Side-chain swaps in a nanobody designed against FlgN

The target is FlgN from Opitutaceae: MNNTATACEELLAALREELAGYGGVLALFDEQQTHLWNRDAARVAATAVAIDEMMQTVSRQRSVREAWVAGFARARQRPATSTLLDLLPLFPEDTQILLRALVTEISRLLRRVRRRARQNHQLLTRVCQLHHELLALVRPDSRADSTYSADGRLPAPAGSTLRIAG

The starting nanobody, numbered sequentially along its chain: QVQLVESGGGLVQAGGSLRLSCAASGFTLSDYYVWWYRQAPGKEREWVAAIYSGTGTTWYADSVKGRFTISRDNAKNTVYLQMNSLKPEDTAVYYCNVFRLGSGGSFEEYWGQGTQVTVSA

This is the structural model for those sequences.
Amino acid sequence: MNNTATACEELLAALREELAGYGGVLALFDEQQTHLWNRDAARVAATAVAIDEMMQTVSRQRSVREAWVAGFARARQRPATSTLLDLLPLFPEDTQILLRALVTEISRLLRRVRRRARQNHQLLTRVCQLHHELLALVRPDSRADSTYSADGRLPAPAGSTLRIAG
Amino acid sequence: QVQLVESGGGLVQAGGSLRLSCAASGFTLSDYYVWWYRQAPGKEREWVAAIYSGTGTTWYADSVKGRFTISRDNAKNTVYLQMNSLKPEDTAVYYCNVFRLGSGGSFEEYWGQGTQVTVSA
């Protein structure tokens, strides 16, 4: 009888979980940035692991919501590739206002997560570069060019045959 | 303590006017979406109007467009529903519901207890 009402509640729950996940990732980026500025290498490494785990969780949550949207579209004779915004007219008008606000905020949070990931990677790279430059001044035989990747693995140092397995 | 309280309901003759208030305490409405719903006995809850307190943007159900006006007073932490040209069909308990997306992805929602509006023929 109230398939649309049940669908609304299911969609809102999925969007809420996804929103909370992106918020959690942003909080972890804030925490890691503090540890970087305090030069606390142990806590930087620990939060890098936590960020990776949270990013995997959020990716799964996003996939669940995308699968739900595709299933909802098929049940209403709409293309499985329909976006949530394409499907908005199928919901009650008060719900459309809410869903549009949620989609807008999810898009905004995702852009912030991507921006913070780029900024954090740049900061990690600069800190590692400065550290290696300082080591080179004190210990000339310790010249290595290393950076952190988005997945937390270190690339091989430039001009070196040493490989660090990810 | 967080509270959302409706007031301003009462008995009025058809053609009359009432102004409902939805007042918040324990939190600030300035970034909330505020919804008015109504429910008549034996009927399903019906959406009436909405406002986003941040910009003042408003929305209305077709059944009330031109008769009802939703507005905000952020200084008083209150949203109003001005109901003009009332009809017996507008008789219901009126509820406000508020919703905000928090900056960290948090989800905040509150409901009031309702205020009775009765429109006599």

All structures and binding effects described here, however plausible, are computed and have not been measured.

The variant G54A+S103R+G104P comes out ahead of the starting design in the prediction. Neither CDR2 position 54 nor the new CDR3 arginine makes a lasting contact. Pro104 brushes target Gly23, Leu26, Leu109 and Arg112, where glycine reached only Gly23, while binder Leu101 loses its contact with target Leu102. Proline may stiffen the loop usefully, but no swap can be credited alone. This becomes the running best.

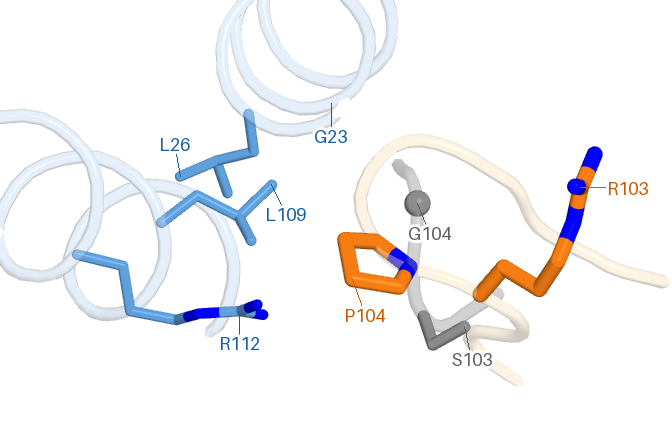
G104P and S103R near target Gly23, Leu26, Leu109 and Arg112, with old side chains gray, new ones orange and target residues blue. These views use one predicted model apiece and draw its polar contacts as dashes; the discussion ignores those that don't recur across predictions.

With Y33N+G105S, the prediction falls far behind the running best and gives no reliable pose. In CDR1, Tyr33 lies against target Ile97 and Ala101, a nonpolar patch that a short, polar asparagine would probably cover poorly. The CDR3 swap may also contribute, since Gly105 sits close to target Leu19, Ala20, Gly23 and Leu109.

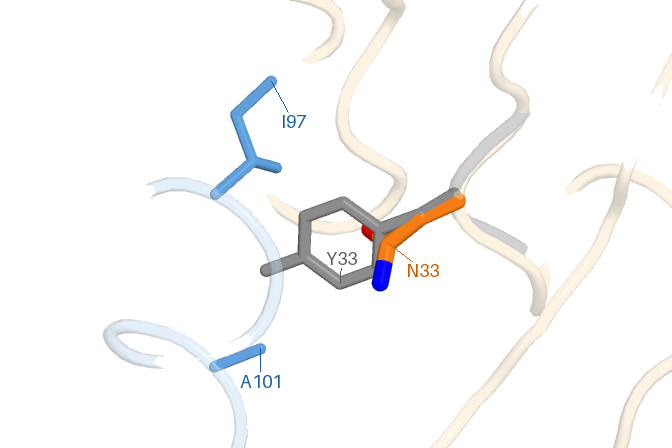
Y33N, laid onto the earlier pose, with target Ile97 and Ala101.

W35F+F99R+L101K comes out behind in the prediction. Phe35 in CDR1 still meets target Asp94, Ile97 and Leu98, but lacks the ring NH with which tryptophan hydrogen-bonds to the Asp94 backbone. In CDR3, Arg99 keeps the contact with target Leu98, and Lys101 shifts from target Glu105 to Ala101. Binder Pro104 and Phe107 gain packing against target Leu109 and Leu102, respectively. The lost bond and the charges near nonpolar surface may outweigh those gains.

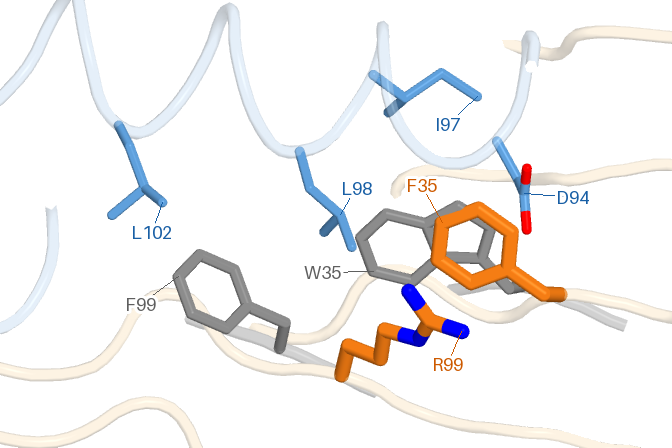
W35F and F99R with target Asp94, Ile97, Leu98 and Leu102.

On its own, L101K lands far behind in the prediction, with no dependable placement. Binder Leu101 rests against target Glu105, so lysine might seem a natural partner, but nonpolar packing apparently matters more here than an opposite charge. The contacts do not explain why the same swap costs less in the preceding combination.

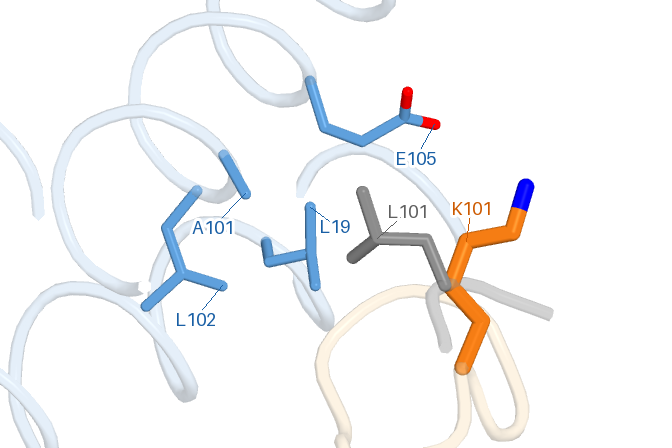
L101K, laid onto the earlier pose, with target Leu19, Ala101, Leu102 and Glu105.

E108D comes out ahead in the prediction. It shortens an acidic CDR3 side chain while keeping the charge. Neither residue touches the target steadily, so the contacts offer no explanation. Asp108 is carried forward in the running best.

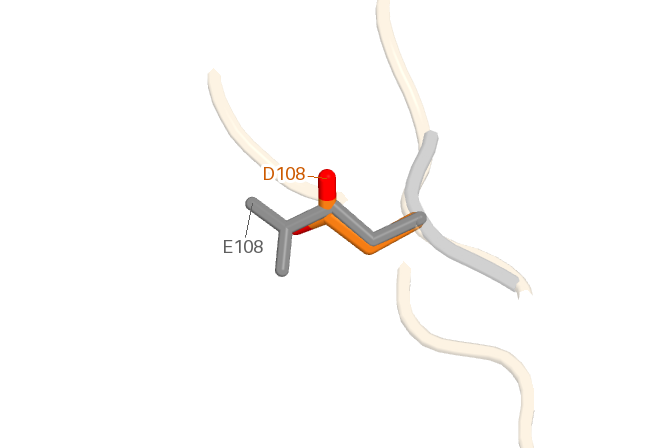
E108D, with no target residue close enough to be drawn.

The prediction puts P104I+G105N far behind, and the pose becomes uncertain. The original proline and glycine lightly touch the target around Gly23 and Leu109. Exchanging a rigid residue and an unusually flexible one together could reshape this part of CDR3, though their effects cannot be separated.

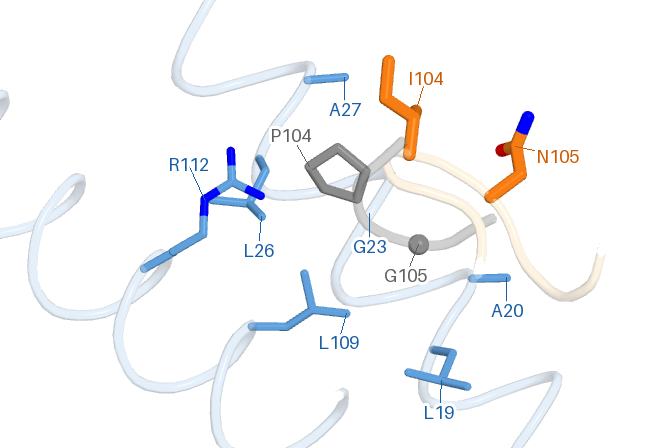
P104I and G105N with target Leu19, Ala20, Gly23, Leu26, Ala27, Leu109 and Arg112.

L101H+P104Y also comes out far behind in the prediction, without a trustworthy pose. Histidine replaces the leucine against target Glu105 with a polar ring, and tyrosine adds bulk where proline grazed target Gly23 and Leu26. Lost nonpolar character at binder position 101 would fit the lysine result, but either swap could be responsible.

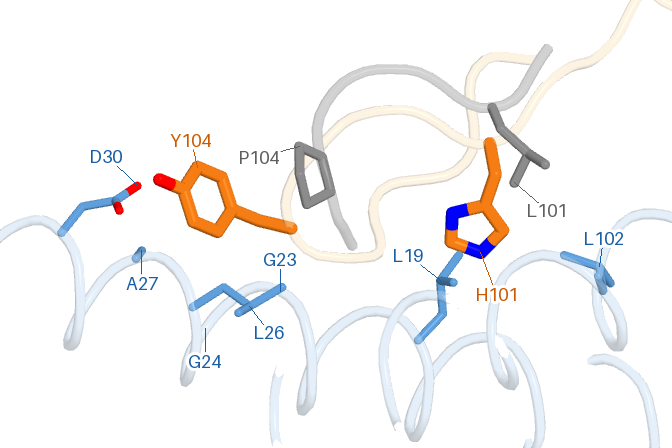
L101H and P104Y, laid onto the earlier pose, with target Leu19, Gly23, Leu26, Ala27, Asp30 and Leu102.

For L101F+G105S+F107Y, the predicted result is behind the running best. Phe101 extends the contact with target Glu105 to Leu19, Ala101 and Leu102, and Ser105 presses against target Leu19. Tyr107 keeps the phenylalanine's packing against target Arg16 and adds a hydrogen bond to it. However, binder Asp62 now lies near the like-charged target Glu93. Repulsion or crowding may offset the additions, so more contact need not mean a better design.

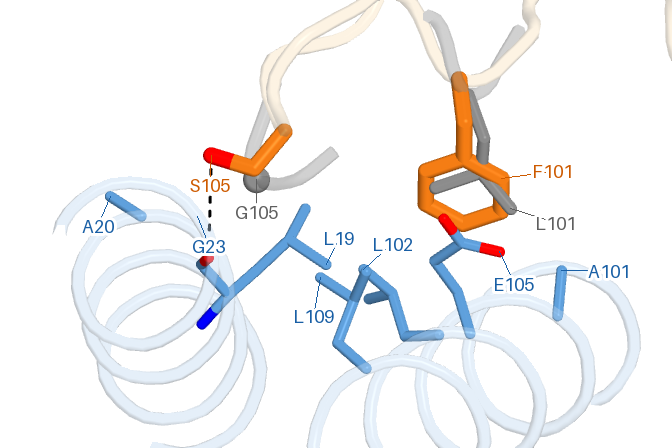
L101F and G105S with target Leu19, Ala20, Gly23, Ala101, Leu102, Glu105 and Leu109.

L101A+G105I+F107I drops far behind in the prediction and yields no convincing pose. Alanine removes most of the side chain that meets target Glu105, Ile105 adds bulk beside target Leu19 and Ala20, and Ile107 gives up the flat ring against target Arg16. Any of these could disturb the fit of CDR3.

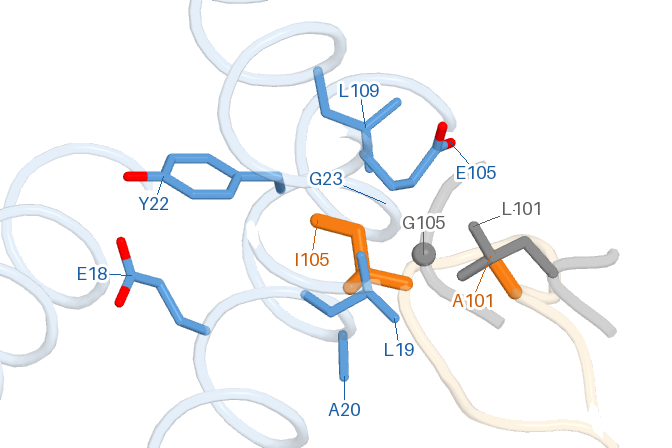
G105I and L101A, laid onto the earlier pose, with target Leu19, Ala20, Tyr22, Gly23, Glu105 and Leu109.

P104W comes out about level in the prediction. Tryptophan settles against target Leu26 and Ala27 in place of proline's light contacts, and binder Phe107 gains target Leu19 and Leu102. The position evidently has room for a large ring, whose packing may compensate for lost rigidity. The running best keeps Pro104.

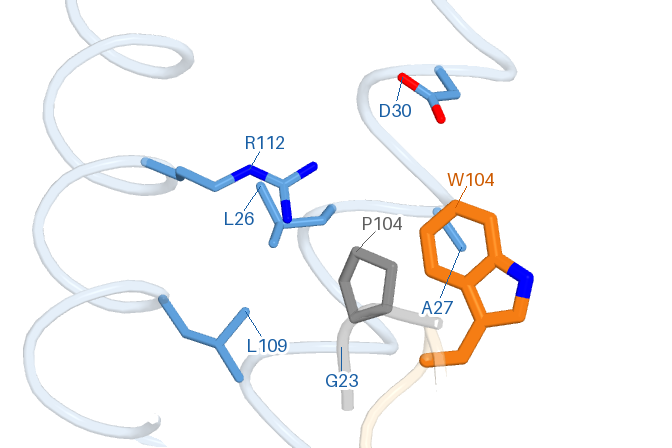
P104W with target Gly23, Leu26, Ala27, Asp30, Leu109 and Arg112.

F99L+P104S leaves the design far behind in the prediction, its placement unresolved. In the running best, Phe99 covers target Leu98 and Leu102, which the smaller leucine may do less well. Serine offers neither proline's rigidity nor tryptophan's surface, so both swaps are plausible causes.

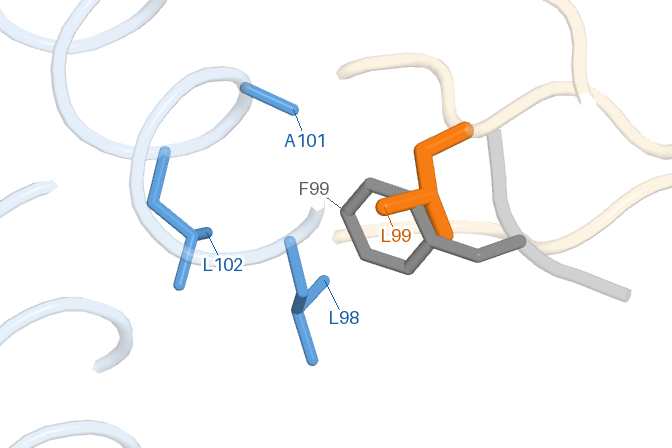
F99L with target Leu98, Ala101 and Leu102.

The single swap W59M comes out far behind in the prediction, and no pose can be trusted. Trp59 in CDR2 lies against target Ile97. Methionine is also hydrophobic, which suggests that the breadth and stiffness of the indole ring matter here.

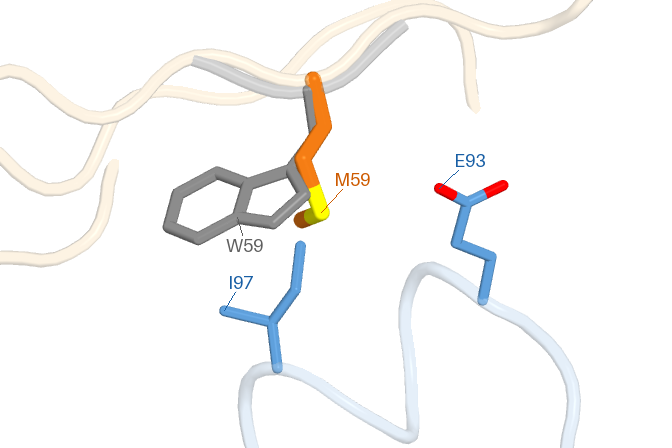
W59M, laid onto the earlier pose, with target Glu93 and Ile97.

L101I+F107Y comes out far ahead in the prediction. The partners are unchanged: Ile101 sits against target Glu105 and Tyr107 against target Arg16, here without the hydrogen bond seen earlier. Isoleucine's branch near the backbone may steady the loop, and tyrosine retains a flat face for the arginine, but the contacts do not explain the size of the gain. Neither swap is tested alone, and both enter the running best.

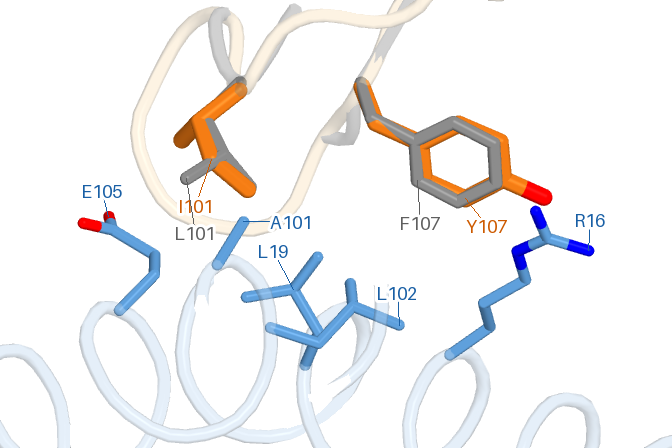
L101I and F107Y with target Arg16, Leu19, Ala101, Leu102 and Glu105.

With A50V+W59R+E109D, the nanobody comes out far behind in the prediction and adopts a different pose. CDR2 positions 50 and 59 leave target Ile97. Val50 meets target Leu130, while Arg59 lies against Leu130 and His132 and hydrogen-bonds to His132 and the Gln129 backbone. In CDR3, the salt bridge from Glu109 to target Arg16 gives way to one from Asp109 to target Arg126. Losing Trp59 may help dislodge the binder, consistent with W59M, though the other swaps could contribute.

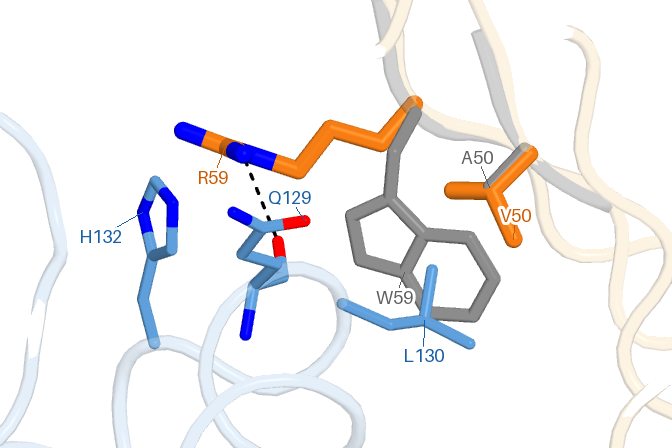
W59R and A50V with target Gln129, Leu130 and His132, the old binder laid onto the new pose.

G105T ends up far behind in the prediction. Threonine retains none of glycine's light contacts with target Leu19, Ala20, Gly23 and Leu109. Binder Ile101 gains target Ala101, but Trp35 loses its hydrogen bond to the target Asp94 backbone, and binder Asp62 approaches target Glu93. A side chain here seems to displace the loop and shift the wider interface, in keeping with every other variant that replaces this glycine.

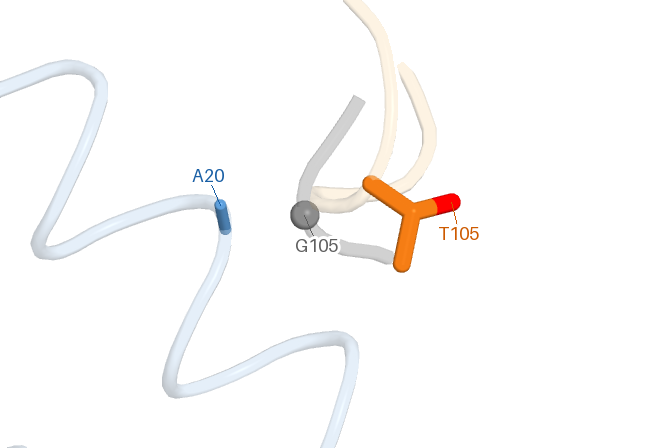
G105T with target Ala20, the old binder laid onto the new pose.

The best design overall carries G54A+L101I+S103R+G104P+F107Y+E108D. It comes out far ahead of the start in the prediction, with a confidently modelled interface.

Its sequence is: QVQLVESGGGLVQAGGSLRLSCAASGFTLSDYYVWWYRQAPGKEREWVAAIYSATGTTWYADSVKGRFTISRDNAKNTVYLQMNSLKPEDTAVYYCNVFRIGRPGSYDEYWGQGTQVTVSA

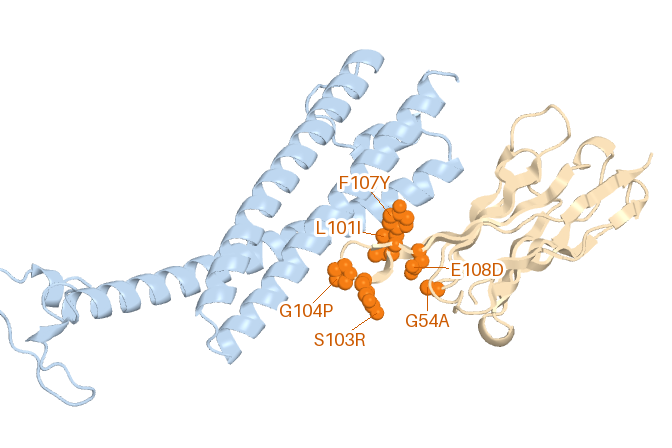
The final complex, with the target pale blue, the binder pale orange and the side chains that differ from the start as orange spheres.

Against this helical surface of FlgN, the predictions favor aromatic cover for target Ile97, Leu98, Ala101 and Leu102, supplied by binder Tyr33, Trp35, Trp59 and Phe99. Of these, only Trp59 is tested alone. Target Asp94 takes hydrogen bonds from Trp35 and framework Tyr37, and framework Trp47 lies against target Glu93 and Asp94, although neither framework residue is varied.

In CDR3, the predictions favor a medium-sized aliphatic residue at 101 against target Glu105, best as isoleucine paired with Tyr107. That ring and the salt bridge from binder Glu109 together engage target Arg16. Position 104 accepts proline or tryptophan, position 105 does best as glycine, and aspartate is preferred to glutamate at 108 despite making no steady contact. The predictions argue against lysine at 101, any side chain tried at 105, and giving up the ring at 59, and they suggest keeping binder Asp62 clear of target Glu93.